# A minibinder against an Actinomycetes SnoaL-like domain-containing protein

The binder covers a largely hydrophobic surface of a SnoaL-like domain-containing protein from Actinomycetes, where helices rich in phenylalanine meet the strands of a sheet. The binder has 81 residues, and its first helix supplies most of the contacts. Nothing here has been assayed: all structures and effects on binding are computed predictions.

Target sequence: MSVLKGMYAAEAEYLAAGGPGSASFAPLAPFFAPDVVLHQASALPYGGVWRGHKGMEQFFLAMSRTWDTFEMVDQAFLATTSPLVVLTDVRARARTTGRKLDFPILQTITVEDGRITEVRPFYWDTAAIVDACSPC

Starting binder sequence: SRQRYAGGMSEDDQNAIIAYQIMMAQMSNGGKSSVTAEELAAALNEPDEERRIERLADLMARASGRPFTPDDMRARLEAMR

Modelled complex:
Amino acid sequence: MSVLKGMYAAEAEYLAAGGPGSASFAPLAPFFAPDVVLHQASALPYGGVWRGHKGMEQFFLAMSRTWDTFEMVDQAFLATTSPLVVLTDVRARARTTGRKLDFPILQTITVEDGRITEVRPFYWDTAAIVDACSPC
Amino acid sequence: SRQRYAGGMSEDDQNAIIAYQIMMAQMSNGGKSSVTAEELAAALNEPDEERRIERLADLMARASGRPFTPDDMRARLEAMR
């Protein structure tokens, strides 16, 4: 707890000083393992494998470039021991096209010692997502 | 090597998941709102459970730019137990 408090104070000072485009990740970095891995559906604009804190920063940048809005409308925790299984209903709007769509994401999240070590989302219909993000 | 969990997620594990969800909400709101590390730490360290739930719900609502009630947060925490 005291170590986490010290880290949070340093992160807050960095953000207050107007840090770079990774500012939205920095406060959350302590909750990810240094070797964290995110396995994103390869067909998506932000697809592929994202590794470490640097990878997570780049992943969030790619997500923000894709979606103007990305609302988690509802969540169900289907399993609550690591790995967690979470079903999320998303309502999103693509930045490039302005098109809106609703889609579910089922993801597994591995957590060890208060840190996320792995995230693996699965999508019902990645083709629908790609189509919504593509100019017609 | 993995540590065993006794009957569910530890408090530290739950905190990591809540932080992840707040991050997703902030990103989803186009970065128009921000939750600082200090605010998050203060809410997570609130010793009174009901006040902690209220503060976390407020952070989630602000991060997402959408309503998120203490009942919503309570349900989420209960699901992780």
């Amino acid at each position: 707890m005291s170590v986490l408090k010290g880290m949070y104070a340093a992160e807050a000072e960095y953000l207050a000083a107007g840090g770079p485009g990774s500012a939205s990740f920095a406060p959350l970095a302590p909750f990810f393992a240094p070797d964290v891995v995110l396995h994103q559906a390869s067909a998506l604009p932000y697809g592929g494998v994202w590794r470490g804190h640097k990878g997570m920063e780049q992943f969030f940048l790619a997500m923000s470039r894709t979606w103007d809005t990305f609302e988690m409308v509802d969540q169900a925790f289907l399993a609550t021991t690591s790995p967690l299984v979470v079903l999320t209903d998303v309502r999103a709007r693509a930045r490039t096209t302005g098109r809106k769509l609703d889609f579910p994401i089922l993801q597994t999240i591995t957590v060890e010692d208060g840190r996320i070590t792995e995230v693996r989302p699965f999508y019902w219909d990645t083709a629908a997502i790609v189509d919504a993000c593509s100019p017609c | 090597s993995r540590q065993r969990y006794a009957g569910g997620m530890s408090e530290d594990d739950q905190n990591a998941i809540i932080a992840y969800q707040i991050m997703m909400a902030q990103m989803s709101n186009g970065g128009k709102s921000s939750v600082t590390a200090e605010e998050l730490a203060a809410a997570l360290n609130e010793p009174d459970e009901e006040r902690r739930i209220e503060r976390l719900a407020d952070l989630m609502a602000r991060a997402s730019g959408r309503p998120f009630t203490p009942d919503d947060m309570r349900a989420r925490l209960e699901a992780m137990r």

Each candidate makes two replacements in the template, the best binder so far, so its outcome belongs to the pair.

## The first helix and its flanks

Grafting Q3E and E38R onto the template leaves its predicted grip on the target about the same. Binder position 3 makes no lasting contact with either side chain, while position 38 trades a glancing contact with target Tyr8 for one with target Pro27. Both lie at the margin, which may explain why the charge changes matter little. The starting design remains the template.

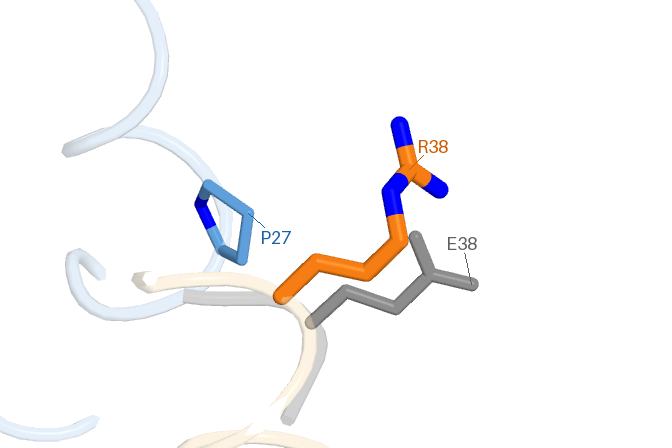
E38R beside target Pro27, with the old binder laid onto the new pose; the old side chain is gray, the new one orange and the target blue. Only one of the repeated predictions is pictured each time, with dashes for its possible hydrogen bonds; the text follows the consensus of the predictions, so the two can differ.

Modelling N15V with A79T suggests poorer binding. In the template, binder Asn15 grazes target Phe31, and Ala79, in the binder's fourth helix, rests on target Phe77. The candidate has no reliable pose and is dropped. Both new residues are β-branched, a shape that helices tend to accommodate poorly.

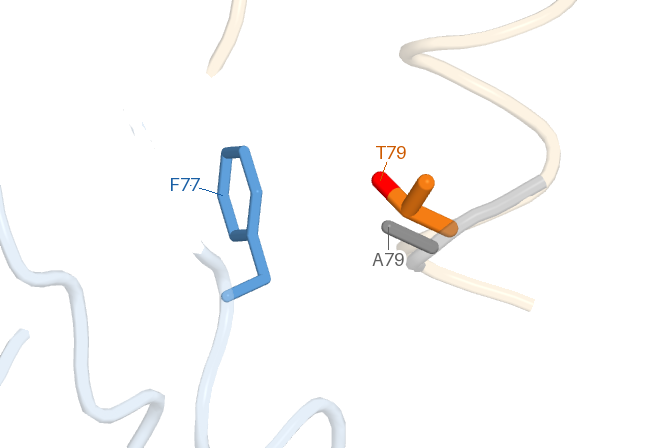
A79T beside target Phe77.

In silico, the affinity of the Q21K and R66K candidate falls far below the template's. Binder Gln21 originally hydrogen-bonds to target Gln75, and binder Arg66 forms a salt bridge from a loop to target Glu71. Lysine keeps the charge at 66 but adds one at 21, near hydrophobic surface. That could be costly, although no dependable pose is available to show it.

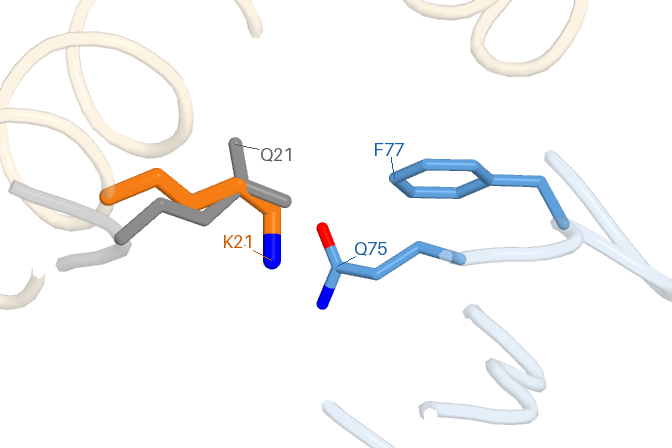
Q21K with target Gln75 and Phe77.

Calculations indicate that Y5V with A19F disfavors complex formation. In the template, binder Tyr5 lies against target Ser82 and hydrogen-bonds to the backbone of target Val111, while binder Ala19 meets target Phe31. The new placement is uncertain. Valine may lack the reach of tyrosine, or phenylalanine may crowd a space that suits a methyl group.

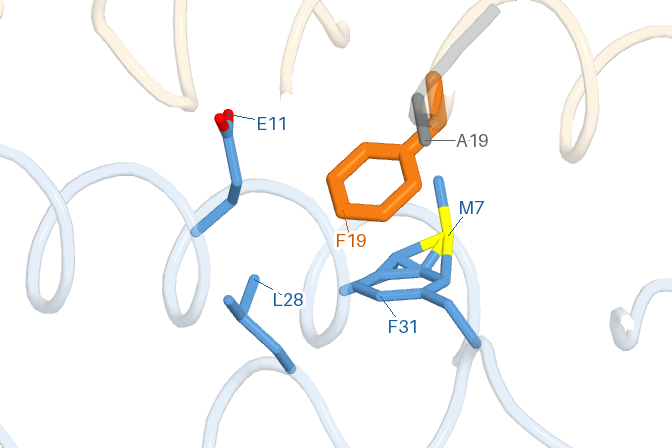
A19F with target Met7, Glu11, Leu28 and Phe31.

Adding S28F and R66H leaves the template's modelled hold essentially unchanged. Binder Ser28 touches target Phe70 and hydrogen-bonds to its backbone. In a shifted pose, phenylalanine gives up that bond and lies against target Met63, Ser64 and Phe70. Binder His66 exchanges the salt bridge to target Glu71 for a hydrogen bond. Added packing may offset the lost polar interactions, and neither replacement is kept.

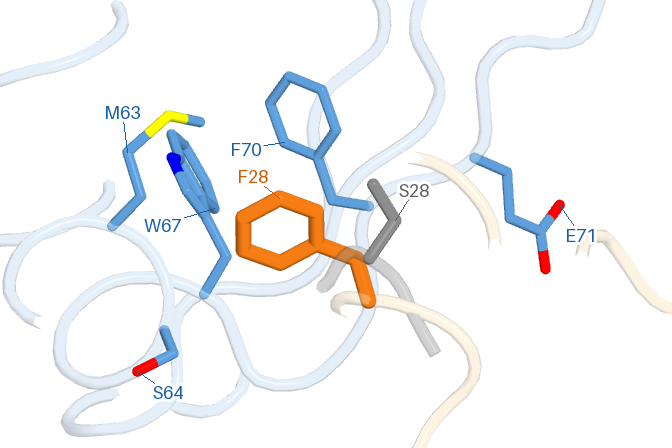
S28F with target Met63, Ser64, Trp67, Phe70 and Glu71.

The prediction for Y5T with Y20V is poorer binding. Tyr20, midway along the binder's first helix, nestles among target Phe32, Ile109 and Ile116 and hydrogen-bonds to target Gln107. Valine offers neither the ring nor the hydroxyl, a plausible cause. However, the binder also loses Tyr5, and the candidate cannot be placed with confidence.

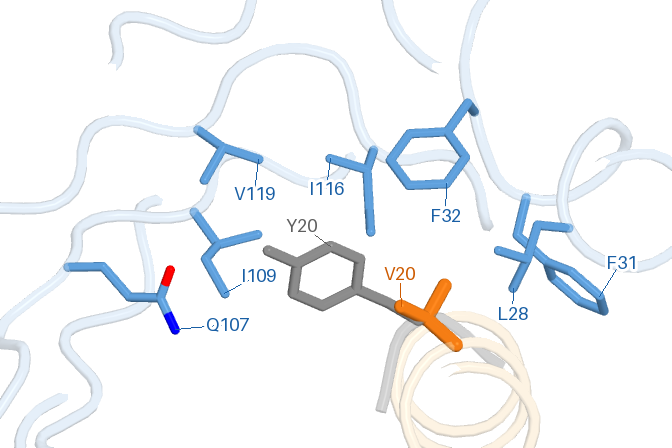
Y20V with target residues including Phe32, Gln107, Ile109 and Ile116.

With A16I and A41L, computed affinity declines relative to the template. Binder Ala16 sits against target Phe31, whereas Ala41, in the binder's second helix, has no persistent contact. No trustworthy pose emerges, but isoleucine may be too bulky where the first helix closely approaches the target.

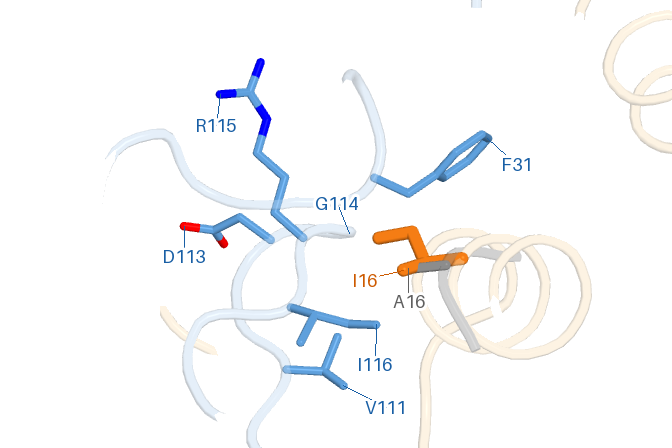
A16I laid onto the earlier design's pose, with target residues including Phe31, Val111, Gly114 and Ile116.

D13A with A37L is calculated to hinder complex formation. Binder Asp13 contacts target Val111 and hydrogen-bonds to the backbone of target Gly114, while binder Ala37 meets target Glu11 and Pro27. Alanine cannot form a side-chain hydrogen bond, and leucine needs more room. Either could matter, and the bound arrangement is unresolved.

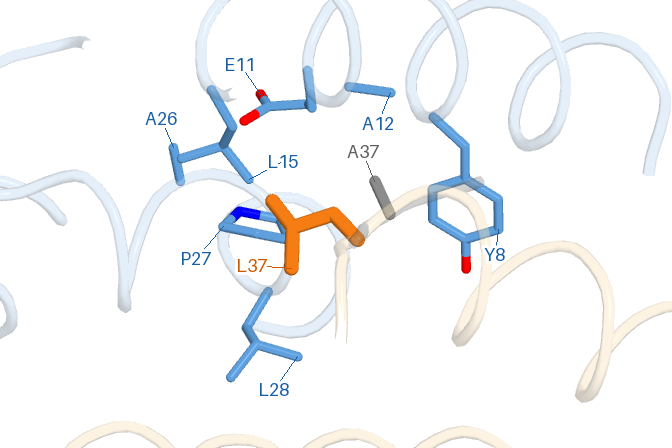
A37L laid onto the earlier design's pose, with target residues including Tyr8, Glu11, Pro27 and Leu28.

## The first helix and its adjoining loops

Grafting S28G and S33A onto the template greatly improves its predicted grip. Where binder Ser28 bonds to the backbone of target Phe70, glycine makes backbone-to-backbone hydrogen bonds with both Thr69 and Phe70 of the target. Removing the side chain may let the helix end approach this strand more closely. Binder position 33 has no stable contact before or after, but an indirect contribution remains possible. This candidate becomes the template.

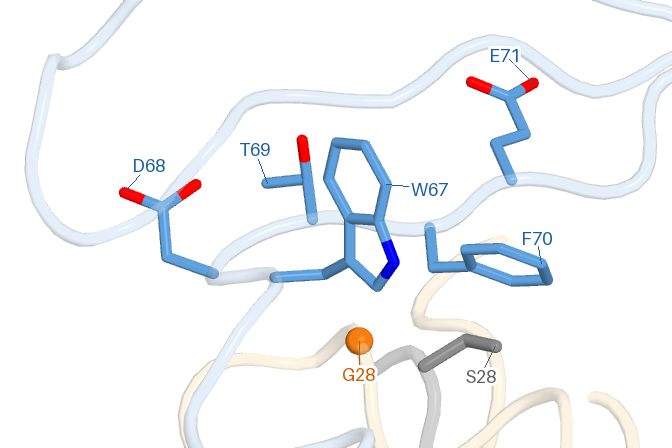
S28G with target Trp67, Asp68, Thr69, Phe70 and Glu71.

Modelling A16G with M24V suggests much poorer binding. In the new template, binder Ala16 touches target Phe31 and Ile116, and binder Met24 reaches among target Phe59, Phe60, Met63, Phe70 and Met72. The candidate lacks a convincing pose. Valine is probably too short to fill that hydrophobic pocket, while glycine removes a packing methyl group and may destabilize the helix.

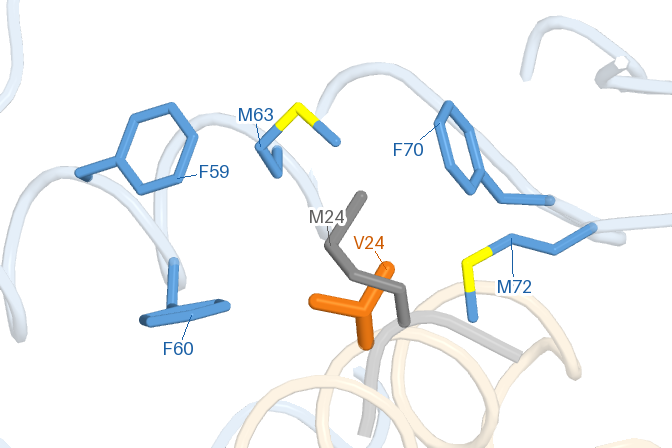
M24V with target Phe59, Phe60, Met63, Phe70 and Met72.

In silico, S10P with V35I raises affinity far above the template's. Neither binder loop position has a steady contact beforehand; afterward, Pro10 still has none and Ile35 only brushes target Pro27. Elsewhere, binder Met9 gains packing against target Phe77 as binder Arg76 loses it, and binder Met23 reaches target Phe32. The replaced residues' own contacts do not explain the gain, though proline might stiffen the approach to the first helix. Both replacements are carried forward.

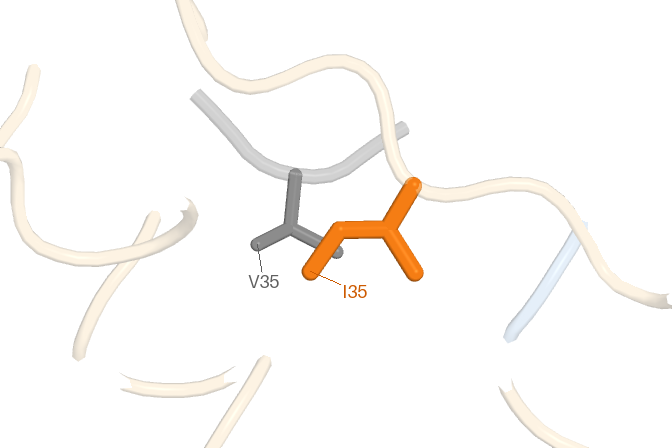
V35I, with no target residue near enough to draw.

## Contacts around target Pro27 and Phe31

Calculations indicate that N15F with A37Y strongly disfavors the complex. Binder position 15 loses its faint contact with target Phe31. Position 37, previously against target Pro27 alone, now spreads over target Ser24, Phe25, Pro27 and Leu28. The pose shifts, separating binder Ala16 from target Phe31, and binder Met9 and Ile17 from target Phe77. The larger local contact may come at the expense of overall fit.

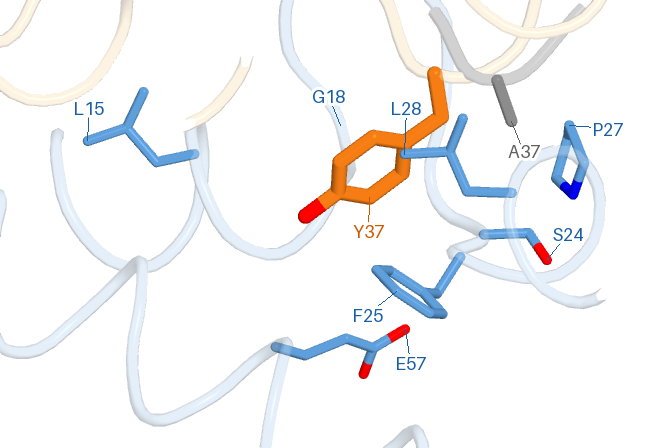
A37Y with target residues including Ser24, Phe25, Pro27 and Leu28, the old binder laid onto the new pose.

Introducing A19S and A37L greatly loosens the template's predicted grip. Binder position 19 still meets target Phe31, and position 37 still meets target Pro27, but the pose moves. Binder Met23 loses target Phe25 and Phe32, and binder Arg76 takes over from Met9 on target Phe77. Leucine may act as a wedge, or the serine hydroxyl may suit its aromatic neighbor poorly.

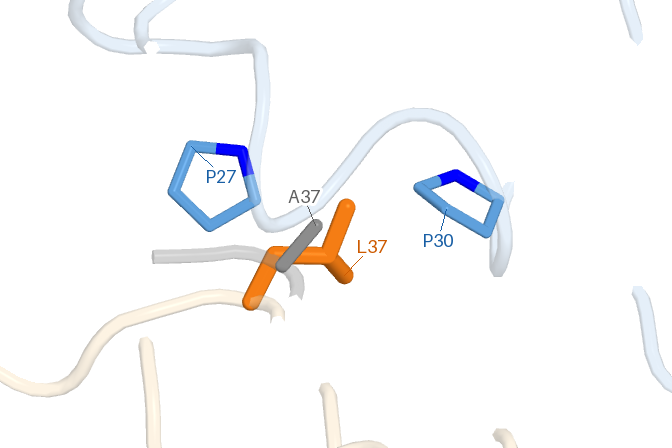
A37L with target Pro27 and Pro30.

Modelling A19S with Y20N points to much weaker binding. In the template, binder Ala19 rests on target Phe31, and binder Tyr20 spans target Phe32, Ile109 and Ile116 while bonding to target Gln107. No reliable pose results. Two small polar residues probably cover this hydrophobic patch badly, and asparagine may be too short to keep the hydrogen bond.

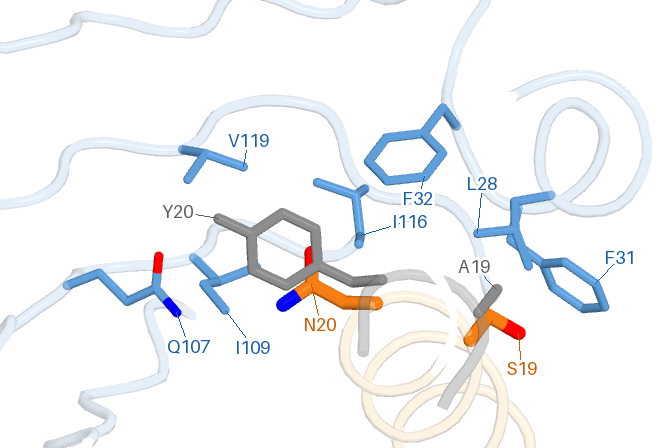
Y20N and A19S with target residues including Phe31, Phe32, Gln107, Ile109 and Ile116.

## The edges at target Phe31 and Phe77

With A16E and M80V, computed affinity drops sharply. Binder Ala16 fits against target Phe31 and Gly114 in the template, and binder Met80 lies on target Phe77. The candidate's placement is uncertain, but glutamate would bring bulk and charge into a tight site, and valine may fall short of the Phe77 ring.

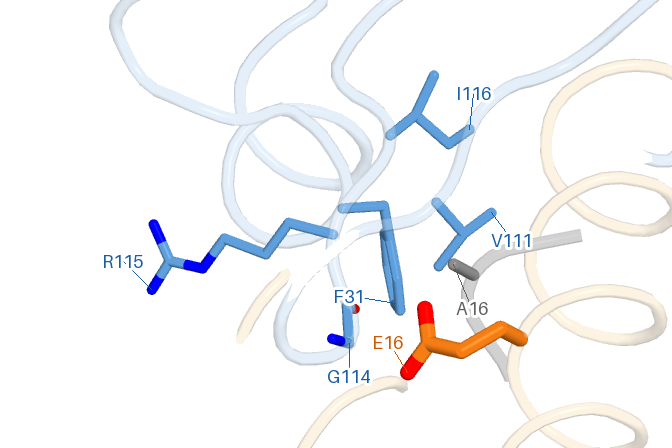
A16E with target Phe31, Val111, Gly114, Arg115 and Ile116.

I35V with A41F is calculated to make complex formation far less favorable. Valine restored at binder position 35 skims target Pro27, much as isoleucine does. Binder Phe41 gains contacts with target Pro30 and Phe31 that alanine lacks. These contacts do not explain the decline, and the reversion cannot be separated from the added ring.

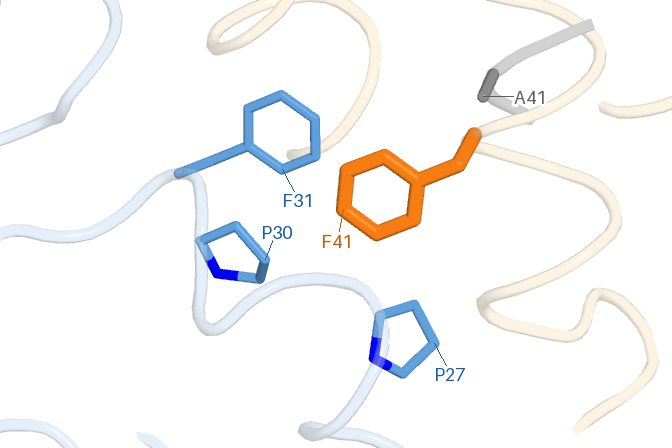
A41F with target Pro27, Pro30 and Phe31.

Grafting Y5L and M80E onto the template greatly weakens its modelled hold. Binder Tyr5 has no lasting contact in this template, and leucine gains none. Glutamate at binder position 80 loses methionine's contact with target Phe77, and binder Met9 leaves the same ring. A charged side chain is probably a poor partner for this aromatic surface.

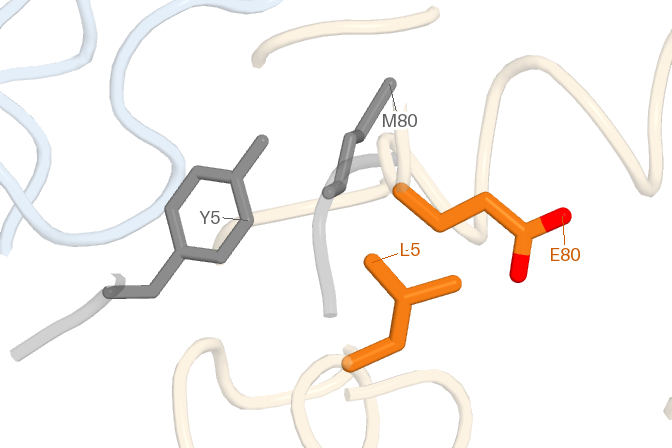
M80E and Y5L, with the old binder laid onto the new pose and no target residue near enough to draw.

## The assembled interface

The best design carries S10P, S28G, S33A and V35I. It is predicted to bind far better than the starting design, and its interface is modelled with confidence.

Final binder sequence: SRQRYAGGMPEDDQNAIIAYQIMMAQMGNGGKASITAEELAAALNEPDEERRIERLADLMARASGRPFTPDDMRARLEAMR

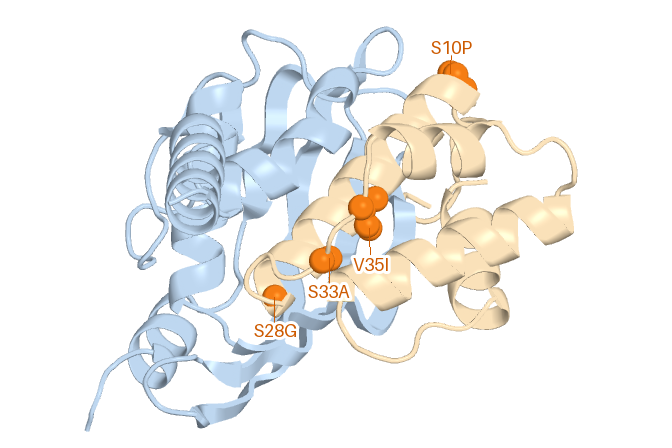
The final complex, with the target pale blue, the binder pale orange and side chains that differ from the start as orange spheres.

The predictions favor a first helix with a hydrophobic face. On it, Ile17 meets target Phe77, Leu84 and Ile109, Tyr20 combines ring packing with a bond to target Gln107, and the flexible Met23, Met24 and Met27 cover the region around target Phe60 and Phe70. Binder Asp13, Gln21 and Arg66 add polar links to target Gly114, Gln75 and Glu71, respectively, although histidine at 66 is tolerated alongside S28F. The binder's nonpolar Met9, Ala79 and Met80 gather around target Phe77.

Binder Gly28 with Ala33, and Pro10 with Ile35, are favored as pairs. They may work through backbone shape, since none makes a firm contact in the final model, where even the Gly28 hydrogen bonds are no longer evident.

Although no replacement is tested alone, the predictions favor keeping alanine at binder positions 16, 19, 37 and 41. They argue against adding bulk there, shortening binder Tyr20 or Met24, and placing charge at binder positions 16, 21 or 80.